# An antibody Fv against an HPt domain from Bermanella

The surface covered in this study was largely helical, with leucine and methionine side chains toward one end and a mix of aromatic and charged residues toward the other. It belonged to an HPt domain-containing protein from Bermanella, and the binder was an antibody Fv. All structures and binding outcomes here came from a predictive model, and none was measured at the bench.

Target sequence: MSDWPSQLPGLDINQALTQLGGKKNLYLRLMGMFMDGHAQDAEHIRAAANNQDWTSVYEINHALKGVTGNIAATDLYQLCVALDAKLKQENHDVAEELDQMPGAMAQLLESVETVKNLPAE

Starting design: VH: EVQLVESGGGLVQPGGSLRLSCAASGFTFESYYAHWVRQAPGKGLEWVASINLLLETTYYADSVKGRFTISADTSKNTAYLQMNSLRAEDTAVYYCARDSGKYDPFEPGPMDYWGQGTLVTVSS VL: DIQMTQSPSSLSASVGDRVTITCRASQDIYNRLAWYQQKPGKAPKLLIYSATTLQSGVPSRFSGSRSGTDFTLTISSLQPEDFATYYCQQLWFDDTPSTFGQGTKVEIK

Structure prediction before any mutation:
């Protein structure tokens, strides 16, 4: 009854639970934080980049990288890592990353909603 | 009002142990990292250890790894530093500091509130 | 680990002088640098974070700047209450733990 899937599209649940010591309630809390604070980040990053506000691009992406790493949102996390690395080097040739983020975010949001509806112990 | 009060310092012989406490009020520890920073007499600041109070992940300076353990009791809003196998070079004022939370709960930021410190002296 | 090289180790200045203190990081840390003031017998006080952002309540005579891995704290017009030791801190950057510079003692002539 408490069996969760090991993964969903863009989300490695087993990796996240292993890192969190199996604490499902903590995982659900992190997903709530993600939904409350980060669901619009792909759009905010694009808007900041369009205004050439590269400090805001860095800060929004860096926070998104942190939370996606902690919930094991592997596809979006990898995009955040790539963008973060470029921005640290003042490299603003980031269209490849920005173009993929909305799709990776949409996939993740669907998977997070699925996890929120799973039975907890 | 945010307050941090350290306690547990004192005189101890080399090889001994001490446990420091950092009692916090005016904020919820769960929203922040807690940090320990030390300062040897007449010397500069040295970061010692940090804990993410949400994730309970811990971090240590190389100089204290394997000897010191940072922990927290969120029901008492208190952080701890267990210091084992103490050496003369561990002699310092030990400060507890709150992480400002300026970045996010997974990235330590600057330390915006500090306690007044507790002195640890390791001497024969 | 990242080394923070702070200079000078001490300086003397008169009230009203412009004072400049520098820190150099051994590798790129982006803007993840803070400045602290510590008066004798007191805990440090946060002045600046993200290299250039003033902490709330800090006088505007304090400013920070970044050029690559070189960071500068400037006091535009030194006041008697600015007698203190100043520390830079590399904030956490990726998986690299925090480190402090060795400090700069500012003495009022």

Residues are numbered sequentially along each chain, rather than by an antibody convention. Each design was made from the running best and compared with it.

## 1. Heavy-chain E107Y

Heavy-chain E107Y, in CDR-H3, left predicted binding essentially unchanged. Glutamate had hydrogen-bonded to target His62 and rested against it. Tyrosine gave up the bond but lay against both His62 and Gly66, apparently an even trade. The starting design remained the running best.

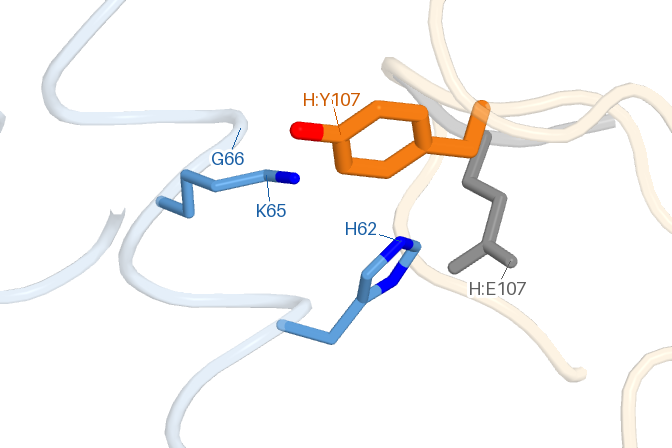
Heavy-chain E107Y near target His62, Lys65 and Gly66, with the old side chain gray, the new one orange and target residues blue. Here and below, any dashes link polar atoms that lie close in one sampled model; some don't hold up in repeat predictions, and the text doesn't count them.

## 2. Light-chain D28I

Light-chain D28I, in CDR-L1, was predicted to boost binding and became the running best. Aspartate had only grazed target Lys88, whereas isoleucine packed against Lys88 and Glu90. Charged side chains have nonpolar stems, which probably suited it. Light-chain Tyr30 also gained contact with target Thr55 and Leu87, including a hydrogen bond to the Leu87 backbone, although light-chain Arg32 lost its salt bridge to target Glu59.

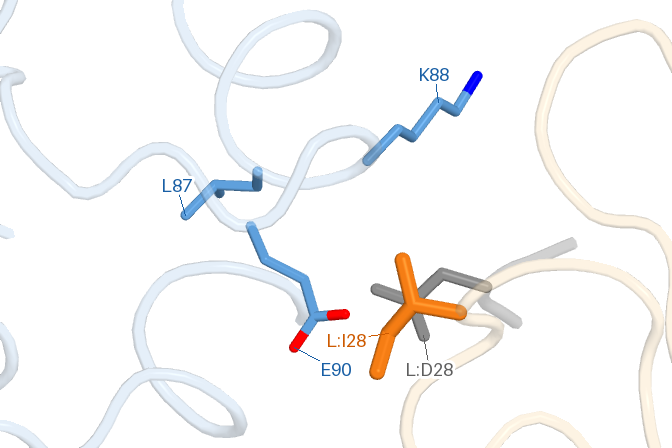
Light-chain D28I near target Leu87, Lys88 and Glu90, with the old binder superimposed on the new pose.

## 3. Light-chain Y30D

With light-chain Y30D, the design underperformed severely in silico and was discarded. This CDR-L1 tyrosine had nestled among target Trp54, Thr55, Tyr58 and Leu87. With aspartate, the binder could not be placed reliably. A short, charged side chain was probably a poor match for that largely nonpolar patch.

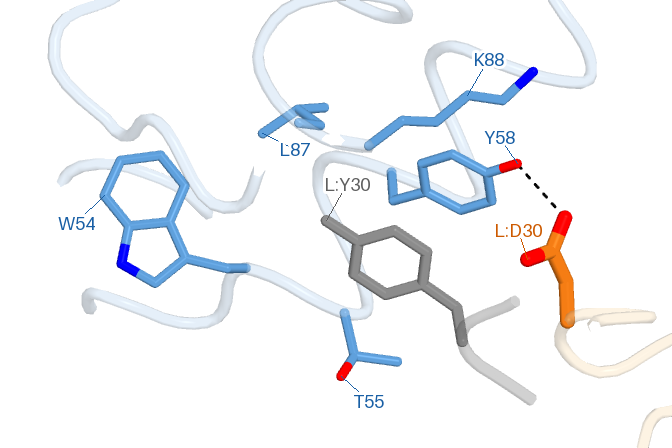
Light-chain Y30D with target Trp54, Thr55, Tyr58, Leu87 and Lys88.

## 4. Heavy-chain L55Q

Heavy-chain L55Q, in CDR-H2, was predicted to diminish binding and was not kept. Leucine had packed against target Leu30, while glutamine merely brushed Gln19 and Asn70. Heavy-chain Phe106 also lost touch with target Gly66. A polar amide presumably served less well beside the target's leucine.

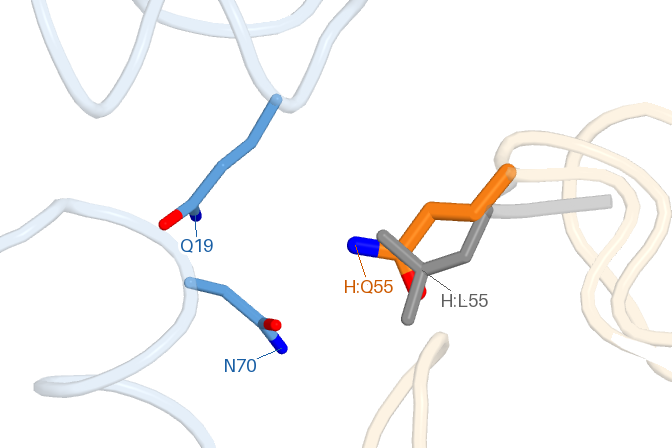
Heavy-chain L55Q near target Gln19 and Asn70, with the old binder superimposed on the new pose.

## 5. Light-chain Y30F

Light-chain Y30F performed about as well as the running best in silico, so tyrosine stayed. Phenylalanine still met target Tyr58 and Leu87, but lost Trp54, Thr55 and the backbone hydrogen bond. The ring therefore seemed to matter more than the hydroxyl.

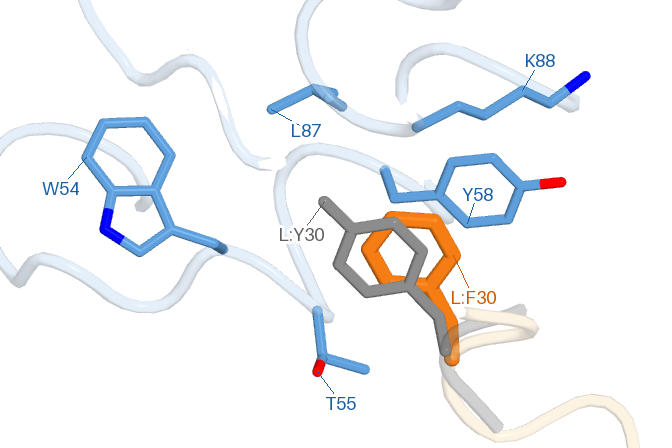
Light-chain Y30F with target Trp54, Thr55, Tyr58, Leu87 and Lys88.

## 6. Light-chain Y30V

The design carrying light-chain Y30V underperformed in silico and was set aside. Valine touched target Thr55 and Tyr58 but reached neither Trp54 nor Leu87. Heavy-chain Phe106 and Glu107 lost contact with target Gly66 and His62, respectively. Light-chain Arg32 regained its bridge to Glu59 and the light-chain Phe93 backbone bonded to His62, evidently without compensating. Position 30 appeared to need size as well as nonpolar character.

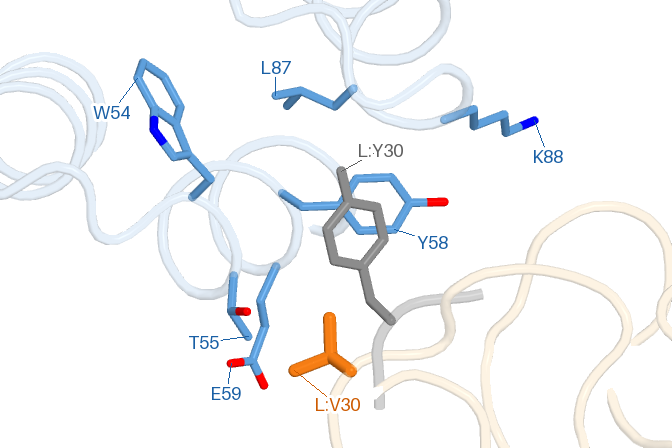
Light-chain Y30V with target Trp54, Thr55, Tyr58, Glu59, Leu87 and Lys88.

## 7. Heavy-chain L54I and light-chain I28K/D94S

Heavy-chain L54I combined with light-chain I28K/D94S was predicted to diminish binding sharply, and none was retained. In CDR-H2, isoleucine kept leucine's contacts with target Arg29 and Met33 but lost Leu26 and Leu30. Light-chain Lys28 formed a salt bridge with target Glu90 but left Lys88. In CDR-L3, serine made no lasting contact where aspartate had bridged to target Lys65 and Lys88. Heavy-chain Phe106 also slipped off Gly66. The decline could not be assigned to any one mutation.

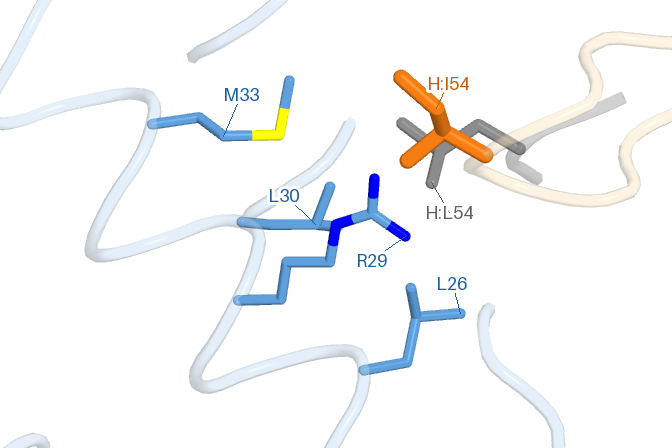
Heavy-chain L54I with target Leu26, Arg29, Leu30 and Met33.

## 8. Light-chain D94Q

Predicted binding held steady with light-chain D94Q, and the running best stood. Both lysine salt bridges disappeared, and glutamine only skimmed target His62. The bridges may have been worth little, since charged groups pay a price for shedding water, and aspartate had sat near the like charge of target Asp84 in the starting design.

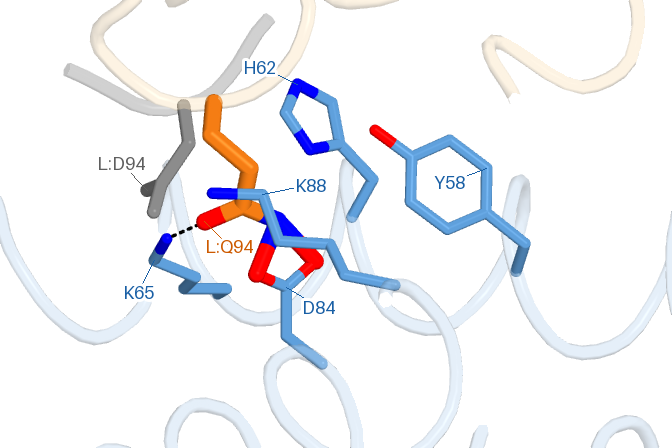
Light-chain D94Q with target Tyr58, His62, Lys65, Asp84 and Lys88.

## 9. Heavy-chain F106Y

Heavy-chain F106Y, in CDR-H3, made no clear difference in silico and was not adopted. Phenylalanine had spanned target Leu30, Gly66, Val67 and Asn70. Tyrosine lay against Leu30 and Met33 instead, while heavy-chain Glu30 gained a salt bridge to target Arg29. The site seemed to accept either ring, with different partners.

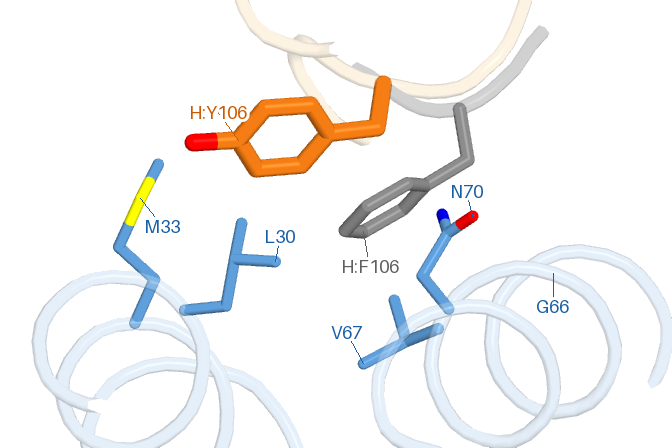
Heavy-chain F106Y with target Leu30, Met33, Gly66, Val67 and Asn70.

## 10. Light-chain D94N

Light-chain D94N neither boosted nor diminished predicted binding appreciably, so aspartate remained. Asparagine, similar in shape but neutral, lost both salt bridges and scarcely reached target Lys88. Light-chain Arg32 recovered its bridge to target Glu59. As with glutamine, the charge at position 94 looked dispensable.

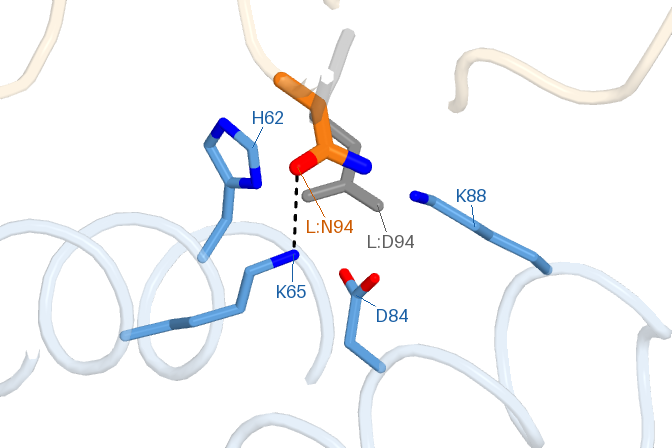
Light-chain D94N with target His62, Lys65, Asp84 and Lys88.

## 11. Heavy-chain L54R

Heavy-chain L54R underperformed in silico and was dropped. Leucine had fitted against target Leu26, Arg29, Leu30 and Met33, whereas arginine made only glancing contact with Leu26, Arg29 and Met33. A long, positive side chain probably suited neither the nonpolar cluster nor the neighboring target arginine.

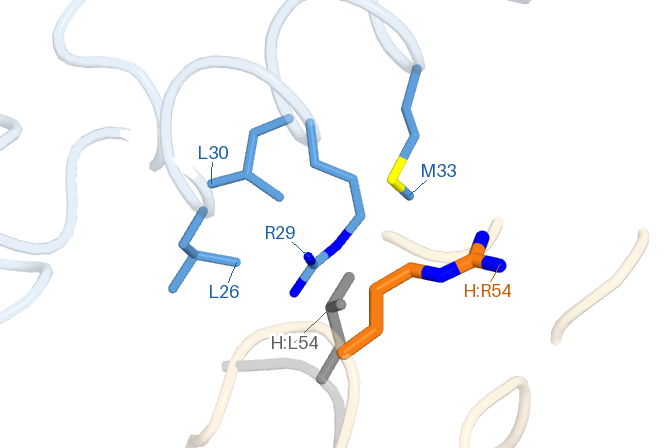
Heavy-chain L54R with target Leu26, Arg29, Leu30 and Met33.

## 12. Light-chain F93E

Light-chain F93E, in CDR-L3, outperformed the running best in silico and replaced it. Phenylalanine had leaned on target Tyr58 and Lys88. Glutamate engaged their polar groups, hydrogen-bonding to the tyrosine and forming a salt bridge with the lysine. That chemical match plausibly explained the gain.

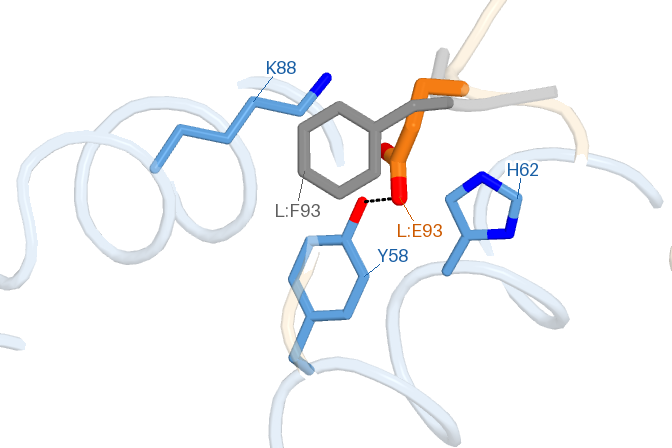
Light-chain F93E with target Tyr58, His62 and Lys88.

## 13. Heavy-chain E30D/D104G/E107Y

Heavy-chain E30D/D104G/E107Y was predicted to boost binding, and all three mutations entered the running best. Asp30 in CDR-H1 and Gly104 in CDR-H3 made no persistent contacts, giving up a salt bridge to target Arg29 and a hydrogen bond to target His38, respectively. At position 107, glutamate had bonded to target His62 and touched Ala63. Tyrosine packed against His62 and Gly66 and hydrogen-bonded to their backbone.

Elsewhere, light-chain Asn31 and Arg32 gained hydrogen bonds to target Glu59 and His62, respectively. Heavy-chain Leu55 left target Leu30, and light-chain Glu93 lost both of its recent bonds. Since E107Y alone had been neutral in an earlier background, the credit could only go to the combination.

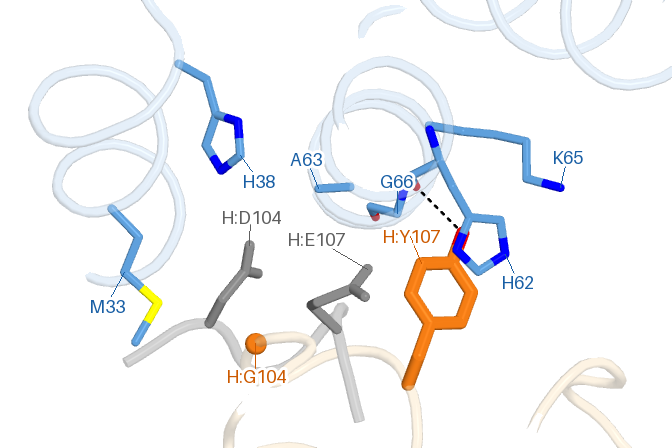
Heavy-chain D104G/E107Y with target Met33, His38, His62, Ala63, Lys65 and Gly66.

## 14. Heavy-chain S31Y/F106L and light-chain Y30N

Heavy-chain S31Y/F106L together with light-chain Y30N underperformed by a wide margin in silico and was abandoned. No dependable binding arrangement emerged. Ser31 in CDR-H1 had only grazed target Arg29, but the other two mutations removed rings with extensive contacts. Y30N was a plausible culprit given the earlier results at that position, though it was not tested alone.

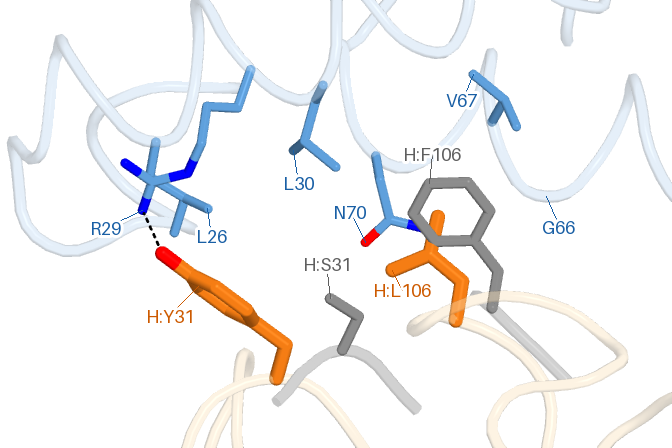
Heavy-chain S31Y/F106L with target Leu26, Arg29, Leu30, Gly66, Val67 and Asn70.

## 15. Heavy-chain F106V

Heavy-chain F106V was predicted to diminish binding, so phenylalanine stayed. Valine retained target Gly66 and Val67 but fell short of Leu30 and Asn70. Heavy-chain Leu55 regained contact with target Leu30 as heavy-chain Leu54 lost it. Both tolerated rings had reached Leu30, suggesting that valine was too small.

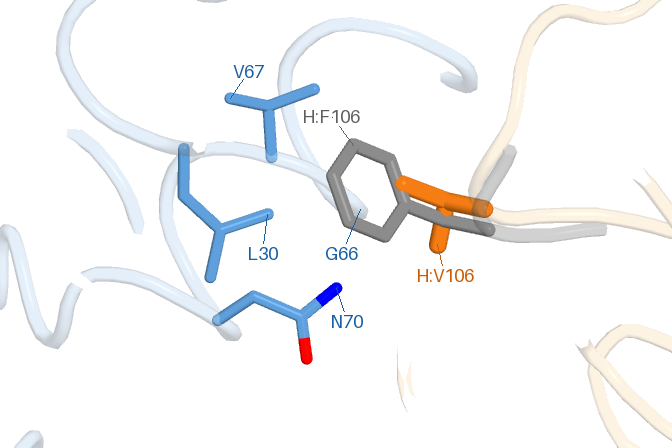
Heavy-chain F106V with target Leu30, Gly66, Val67 and Asn70.

## The best design

Design 13 was the best overall, carrying heavy-chain E30D/D104G/E107Y and light-chain D28I/F93E. It far outperformed the starting design in silico, and its interface was predicted with confidence.

Final design: VH: EVQLVESGGGLVQPGGSLRLSCAASGFTFDSYYAHWVRQAPGKGLEWVASINLLLETTYYADSVKGRFTISADTSKNTAYLQMNSLRAEDTAVYYCARDSGKYGPFYPGPMDYWGQGTLVTVSS VL: DIQMTQSPSSLSASVGDRVTITCRASQIIYNRLAWYQQKPGKAPKLLIYSATTLQSGVPSRFSGSRSGTDFTLTISSLQPEDFATYYCQQLWEDDTPSTFGQGTKVEIK

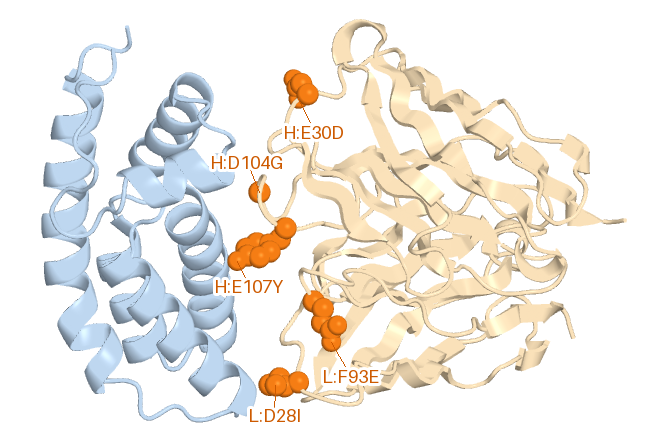
The whole final complex, with the target pale blue, the binder pale orange and side chains that differ from the start as orange spheres.

## What the predictions favored

The predictions favored nonpolar packing at both ends of the site. Light-chain position 30 needed an aromatic ring against target Tyr58 and Leu87. Heavy-chain position 106 likewise favored phenylalanine or tyrosine reaching target Leu30, beside heavy-chain Leu54 on the Leu26, Leu30 and Met33 cluster. Leucine was also preferred to glutamine at heavy-chain position 55.

Near target Lys88, isoleucine was favored over aspartate at light-chain position 28, and glutamate over phenylalanine at 93, although the glutamate's bonds did not persist. Heavy-chain Tyr107 against target His62 and Gly66 was favored only as part of a combination. The salt bridges of light-chain Asp94 could be given up at little predicted cost.

The changes to avoid were shrinking either aromatic anchor, placing aspartate at light-chain position 30, and replacing the CDR-H2 leucines with polar or charged side chains.